# Refining a minibinder against 5-formyltetrahydrofolate cyclo-ligase

The starting design is a 79-residue minibinder that rests its third and fourth helices against the target, 5-formyltetrahydrofolate cyclo-ligase from an Oscillospiraceae bacterium.

Target sequence: MKSKFRKECLEKREKIKRQNLDLKVLSLEEYKNAKTVFIYLSTPFEIDTMGILHKTLKEKTVLVPYCVDDKGNMIACKIDSLCDVKEGRFSILEPKNPIEYTKNIDFTLVPGVAFSKDGYRIGYGKGYYDRFLKTHKTFSVGLSSDELLFDKIPTDSFDVKLNMIITPTKEIKI

Starting binder: MSWEEIARLFAKAYREGDVEAVERELVRRGILDPKNEQKRRNLIQGFLEFLAKSGLPSEEVIAVLRVLMEVWRKYFGVR

This is the structural model for those sequences.
């Protein structure tokens, strides 16, 4: 069920013009009040976070993901500048010198292939963010296109609800 | 070609909405090669390092990053 739905959404996503949601994210009170912000390093097919990354680096503590294995284990790593990242495996940007950040993380941008209005997401199949969010109290915001936001999506008991989902036309508190 | 010159081309492309013109120029100069993964990695890494140190206004840094991502989209996953 999930893998068929994910495949259909991935094919749909390839045809959607890449977007950013900078103005909406930067305007959130939860972002403005956050001292530490965990920001995914967007691929060319994800909602673009590079503008948010640049602006956040000037004002706050920025954390970026490092996938420690292919089994769903991920750590948040502090960076101080754009020169602290490199192109890693599968052409995904990652920190050059990954060191796990163990303090509180106030605000987290969450990537996904598809999202539901009730707060779930379909990722790439390894559960990195579901596993991370189970063990980290953080205000979590999913970024999606309007076309990949559904009323319902396939879920299981492992899946974790986000706090908010933002699209070009919607801001949904969960 | 210097990173400053490349960044000016990217900023111009962003303002004019013509990423293809910048991509053609980078290919013509041998900076970008669709069949050369290492040149692509060098371009991405060089820009990240330049932008980190440049002192450019934030709107210009963001414009350059967006054009870089558009150029990268065409080569994402290419070996």
């Amino acid at each position: 069920m999930k893998s068929k739905f994910r495949k259909e959404c991935l094919e749909k996503r390839e045809k959607i013009k890449r977007q950013n949601l900078d103005l909406k994210v930067l305007s959130l009170e939860e972002y403005k009040n956050a001292k530490t912000v965990f920001i995914y390093l967007s691929t060319p097919f994800e909602i673009d976070t590079m503008g948010i990354l640049h602006k956040t680096l000037k004002e706050k503590t920025v954390l970026v993901p490092y996938c420690v294995d292919d089994k769903g284990n991920m750590i948040a790593c502090k960076i101080d500048s754009l020169c602290d990242v490199k192109e890693g495996r599968f052409s995904i940007l990652e920190p050059k010198n990954p060191i796990e950040y163990t303090k509180n993380i106030d605000f987290t941008l969450v990537p996904g292939v598809a999202f539901s209005k009730d707060g779930y997401r379909i990722g790439y199949g390894k559960g990195y963010y579901d596993r991370f969010l189970k063990t980290h109290k953080t205000f979590s915001v999913g970024l999606s296109s309007d076309e990949l936001l559904f009323d319902k999506i396939p879920t299981d008991s492992f899946d974790v609800k986000l706090n908010m989902i933002i699209t070009p036309t919607k801001e949904i508190k969960i | 070609m210097s990173w400053e010159e490349i960044a000016r081309l990217f900023a111009k492309a962003y303002r004019e909405g013509d990423v293809e013109a910048v991509e053609r120029e980078l290919v013509r100069r041998g900076i970008l090669d669709p069949k050369n993964e290492q040149k692509r990695r060098n371009l991405i890494q060089g820009f990240l390092e330049f932008l980190a140190k440049s002192g450019l206004p934030s709107e210009e840094v963001i414009a350059v990053l967006r054009v870089l991502m558009e150029v990268w989209r065409k080569y994402f996953g290419v070996r």

Binder helix 3 lies along target residues L82, C83, E87 and K96. Helix 4 runs from the target's H54 past M50 to P44, and the loop after it meets target F45 and S91. The structures and binding effects described here, however plausible, are computed rather than measured. Each round mutates the best design so far, called the current lead.

## Round 1: L48W

A change is made to binder helix 3: L48W. The original leucine only grazes target L82, C83, V85 and L93. The predicted outcome for binding is a large decline. No reliable bound arrangement emerges, perhaps because tryptophan does not fit the space. The starting design remains the lead.

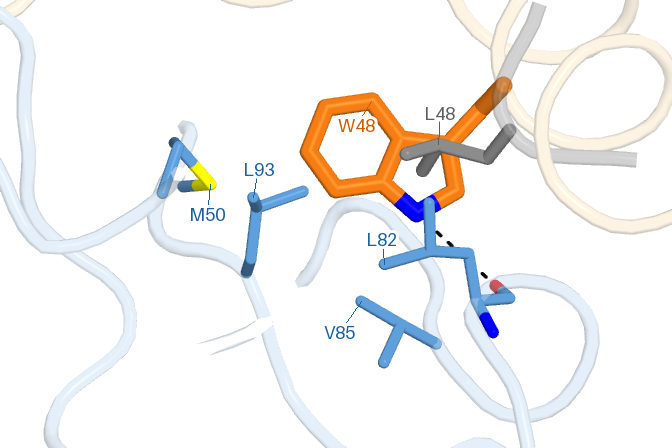
L48W, with the old side chain in gray, the new one in orange, and target M50, L82, V85 and L93 in blue. In every panel, a dashed line is a polar contact in that particular model; the text follows the consensus of the predictions, so the two can differ.

## Round 2: F76E

Binder loop residue F76 rests against target T43, P44, F45 and S91. If F76E is introduced, binding is predicted to weaken. Glutamate keeps only the F45 contact, and binder R73 loses its hydrogen bond to the target's P44 backbone. This patch probably suits an aromatic ring better than a charge, and F76 stays.

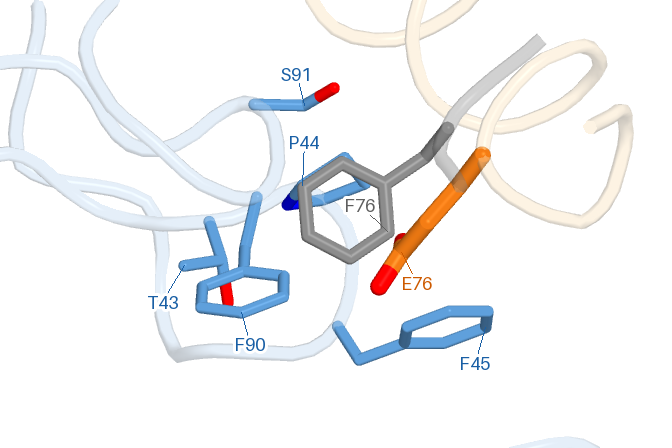
F76E beside target T43, P44, F45 and S91.

## Round 3: L65A

On helix 4, binder L65 sits against target M50. The L65A variant loses predicted affinity and is dropped. Alanine scarcely reaches M50, and binder I62 and M69 also lose packing, suggesting that leucine supports a larger hydrophobic cluster.

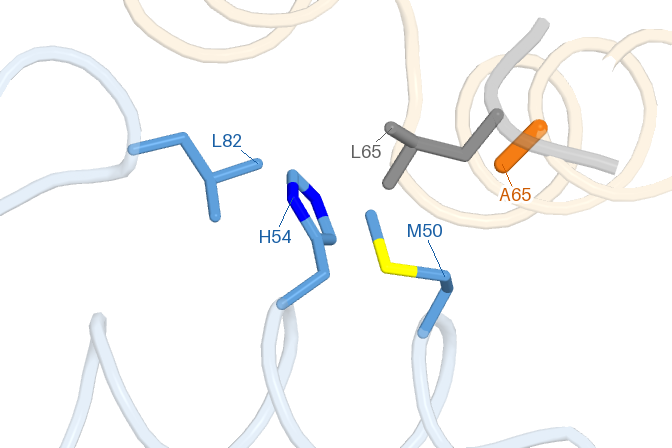
L65A with target M50, H54 and L82.

## Round 4: I62L

Helix 4 receives I62L, where the isoleucine touches target G51, H54 and K55. The predicted outcome is an improvement in binding, and this variant becomes the current lead. Leucine still meets G51 and H54. Binder R40 gains a hydrogen bond to target S91, while binder R66 lets go of target N20 and D48. These mixed changes do not clearly explain the gain.

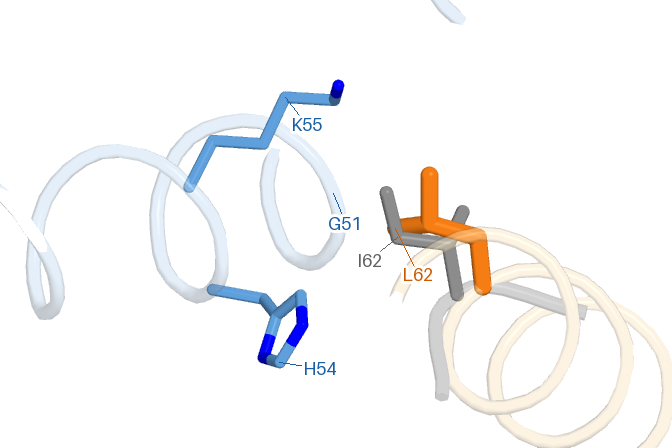
I62L facing target G51, H54 and K55.

## Round 5: E49Y and F76Y

Binder E49, on helix 3, touches target C83 and forms a salt bridge with K96, while binder F76 covers target P44, F45 and S91. If E49Y and F76Y are introduced together, binding is expected to weaken greatly. The variant finds no dependable placement and is discarded. Losing the salt bridge may matter, but this round cannot separate the mutations.

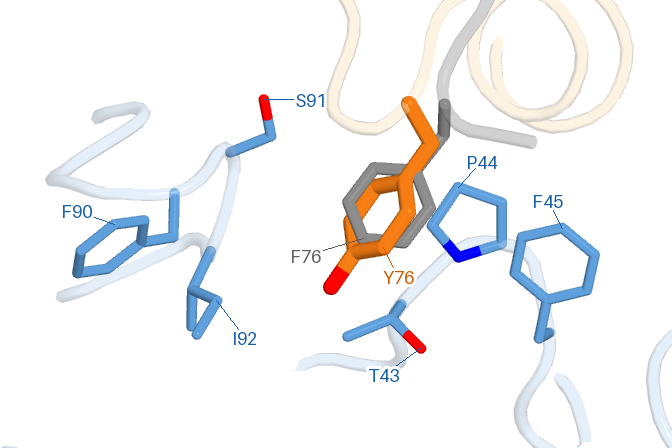
F76Y near target T43, P44, F45 and S91.

## Round 6: E49D and E70A

Binder E49 pairs with target K96, whereas binder E70, on helix 4, only brushes target R18. The E49D, E70A variant roughly keeps its predicted affinity, and the lead is unchanged. Aspartate gives up the target C83 contact but retains the salt bridge, and alanine makes no lasting contact. Charge may count for more than length at position 49.

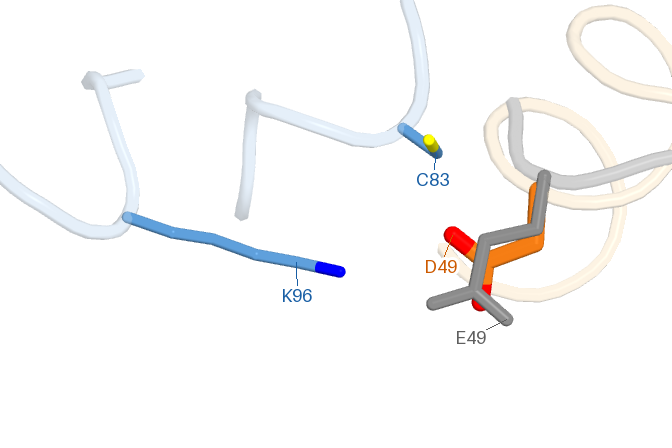
E49D with target C83 and K96.

## Round 7: R40K and E49F

Two changes are made to helix 3: R40K and E49F. The arginine forms a salt bridge with target E87 and a hydrogen bond with S91; the glutamate meets target C83 and K96. The predicted outcome for binding is a steep decline, with no convincing complex, so neither is kept. An aromatic ring has again displaced the acid at 49, although R40K could also contribute.

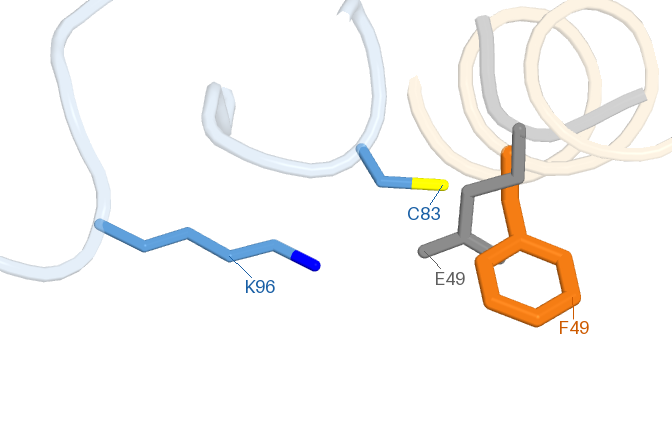
E49F beside target C83 and K96.

## Round 8: W72Y

Binder W72, on helix 4, nestles against target P44, S91 and L93. If W72Y is introduced, modelled binding weakens sharply. Tyrosine makes only glancing contact with P44, so its single ring probably cannot span the surface that tryptophan covers. W72 is retained.

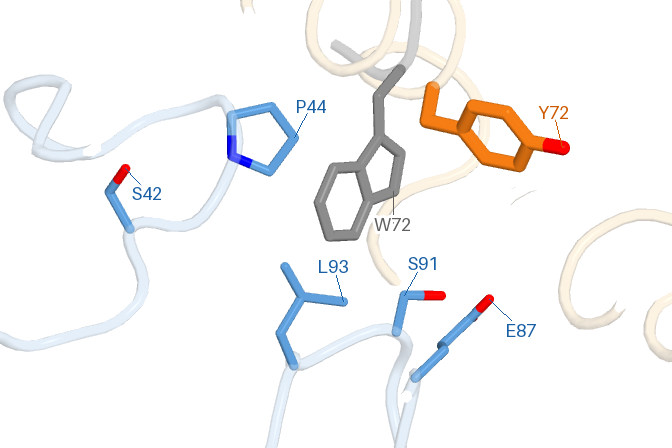
W72Y among target P44, E87, S91 and L93.

## Round 9: L48I

In the current lead, binder L48 leans on target L82. The L48I variant loses much of its predicted affinity and is set aside. Isoleucine touches both target L82 and L93, so the contacts do not explain the loss. Its branching next to the backbone may suit this helical site less well than leucine's shape.

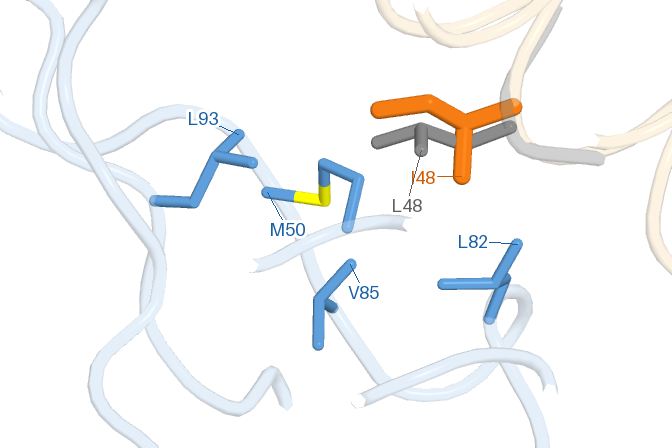
L48I with target M50, L82, V85 and L93.

## Round 10: R41K and M69Q

The binder receives R41K on helix 3 and M69Q on helix 4. The arginine touches target E87 and hydrogen-bonds to the G88 backbone; the methionine lies against target R18 and M50. The predicted outcome is a decline in binding, and the lead stands.

Lysine keeps E87 but loses the backbone bond. Glutamine hydrogen-bonds to target R18 and the S42 backbone but leaves M50. The new polar contacts apparently do not repay the losses, though either mutation could be responsible.

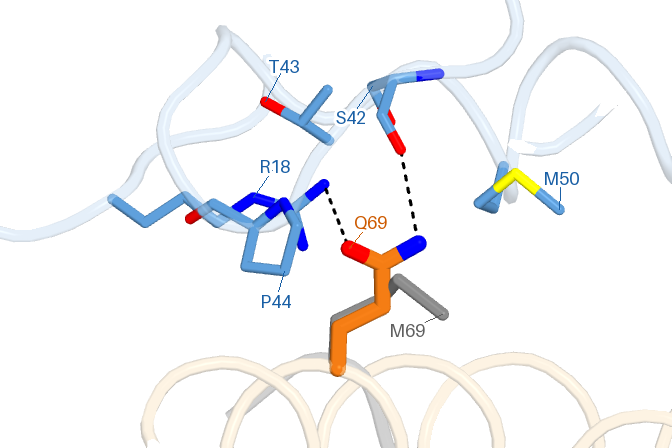
M69Q near target R18, S42, P44 and M50.

## Round 11: F76Y

Binder F76 still rests on target P44, F45 and S91. If F76Y is introduced alone, binding is predicted to improve, and the mutation joins I62L in the current lead. Tyrosine preserves the packing, adds target T43 and hydrogen-bonds to the S91 backbone. It likely helps by keeping the ring while supplying a hydroxyl group. In hindsight, this implicates E49Y in the round 5 loss.

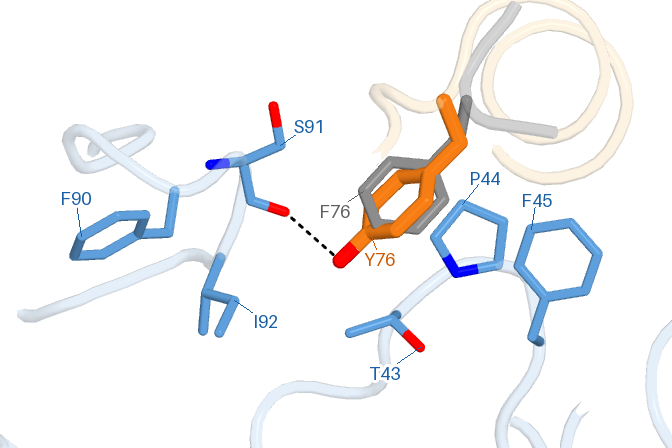
F76Y beside target T43, P44, F45 and S91.

## Round 12: L51M and Y76R

Binder L51, on helix 3, hardly reaches target L82, while binder Y76 engages target T43, P44, F45 and S91. The L51M, Y76R variant suffers a large loss of predicted affinity and is dropped. No trustworthy bound structure results. Exchanging the ring for a charge is a plausible cause, as in round 2, but L51M is not tested alone.

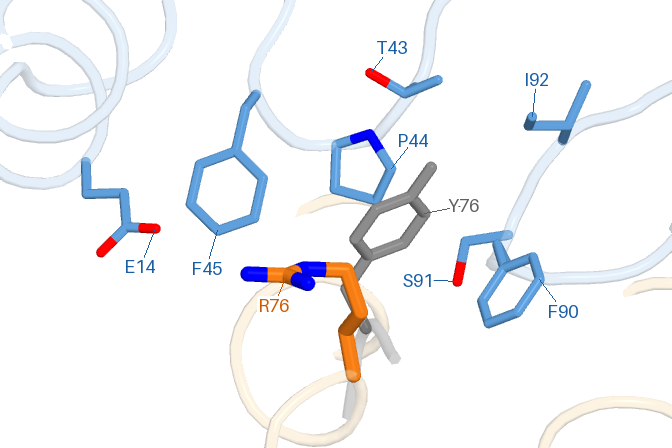
Y76R with target T43, P44, F45 and S91.

## Round 13: Q45F and W72R

Two mutations are made: Q45F on helix 3 and W72R on helix 4. The glutamine hydrogen-bonds to the target's V85 backbone and touches K86; the tryptophan contacts target P44, E87, S91 and L93. The computed outcome for binding is a large decline, so the lead holds.

Phenylalanine keeps K86 but loses the hydrogen bond. Arginine touches P44 and bonds to the target's S42 and S91 backbones, but leaves L93. Binder R40 also loses its links to E87 and S91. Reduced packing at 72 would echo round 8, though both mutations may contribute.

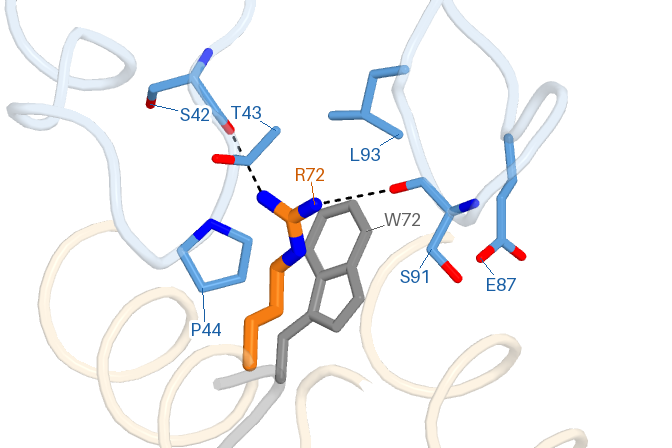
W72R among target S42, P44, S91 and L93.

## Round 14: A52G and R66Y

Binder A52, on helix 3, touches target L82 and C83, and binder R66, on helix 4, forms a salt bridge with target D22. If A52G and R66Y are introduced, binding is expected to improve, and both enter the current lead.

The glycine backbone hydrogen-bonds to target S81. Tyrosine gives up the salt bridge, but lies against target R18 and bonds to it through its own backbone. Binder Q45, L48 and K53 gain contacts too. Helix 3 may settle more snugly, but neither mutation can be credited alone.

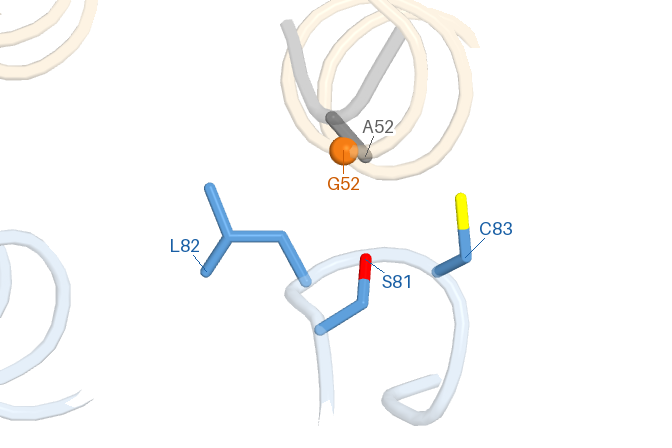
A52G next to target S81, L82 and C83.

## Round 15: R73W

On helix 4, binder R73 hydrogen-bonds to the target backbone at E14, I16 and P44, and lies against P44 and F45. The R73W variant is predicted to lose a great deal of affinity and is rejected. Tryptophan retains only the P44 packing, and binder Y66 loses hold of target R18. The rigid ring probably cannot replace arginine's reach and multiple hydrogen-bond donors.

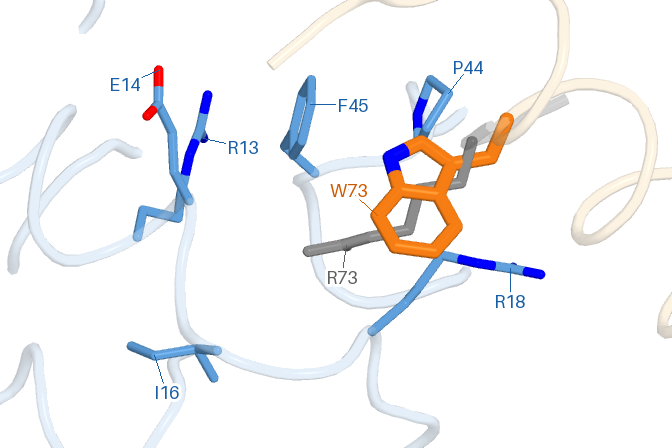
R73W near target E14, I16, P44 and F45.

## Round 16: E49A

A change is made to the binder: E49A, at the glutamate paired with target K96. The predicted outcome for binding is a decline, so E49 stays. Alanine merely grazes target C83 and cannot form the salt bridge, which supports the inference that negative charge is useful here.

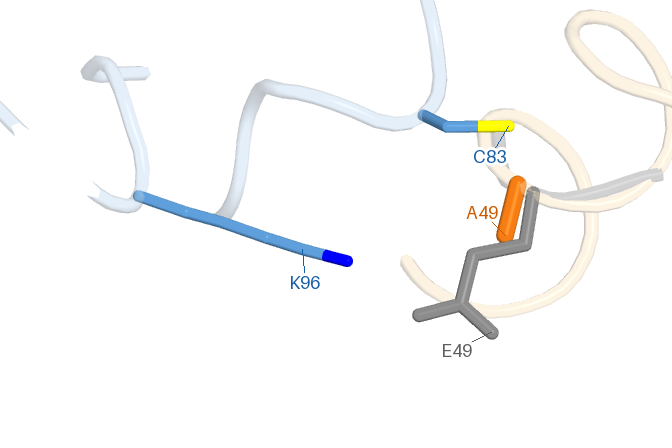
E49A with target C83 and K96.

## The resulting design

The best design carries A52G, I62L, R66Y and F76Y. Its predicted binding is far better than that of the start, and its interface is modelled with confidence.

Final binder: MSWEEIARLFAKAYREGDVEAVERELVRRGILDPKNEQKRRNLIQGFLEFLGKSGLPSEEVLAVLYVLMEVWRKYYGVR

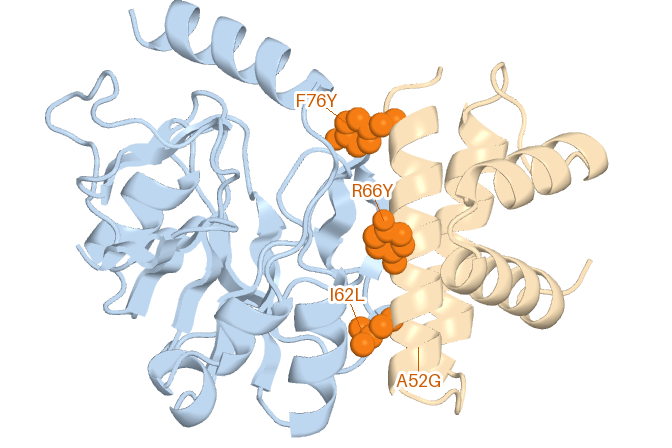
The whole final complex, with the target in pale blue, the binder in pale orange and the side chains that differ from the start as orange spheres.

## What this target wants from a binder

Around target P44, F45 and S91, the predictions favor three binder residues: tryptophan at 72 for broad packing, arginine at 73 for bonds to the target backbone, and tyrosine at 76 for both. Earlier in helix 4, they favor leucines at 62 and 65, facing target H54 and M50 respectively.

On helix 3, they favor leucine at 48 against target L82 and an acidic residue at 49 opposite target K96. Binder G52 and Y66 are supported as a pair. Keeping the binder's hydrogen-bonding R40, R41 and Q45 and its hydrophobic M69 also looks prudent, although that evidence comes only from double mutations.

The predictions disfavor a charge at binder position 76, a smaller ring at 72, tryptophan at 73, alanine at 65, and loss of the acid at 49, especially to an aromatic residue. At 48, both added bulk and the seemingly mild switch to isoleucine are predicted to be costly.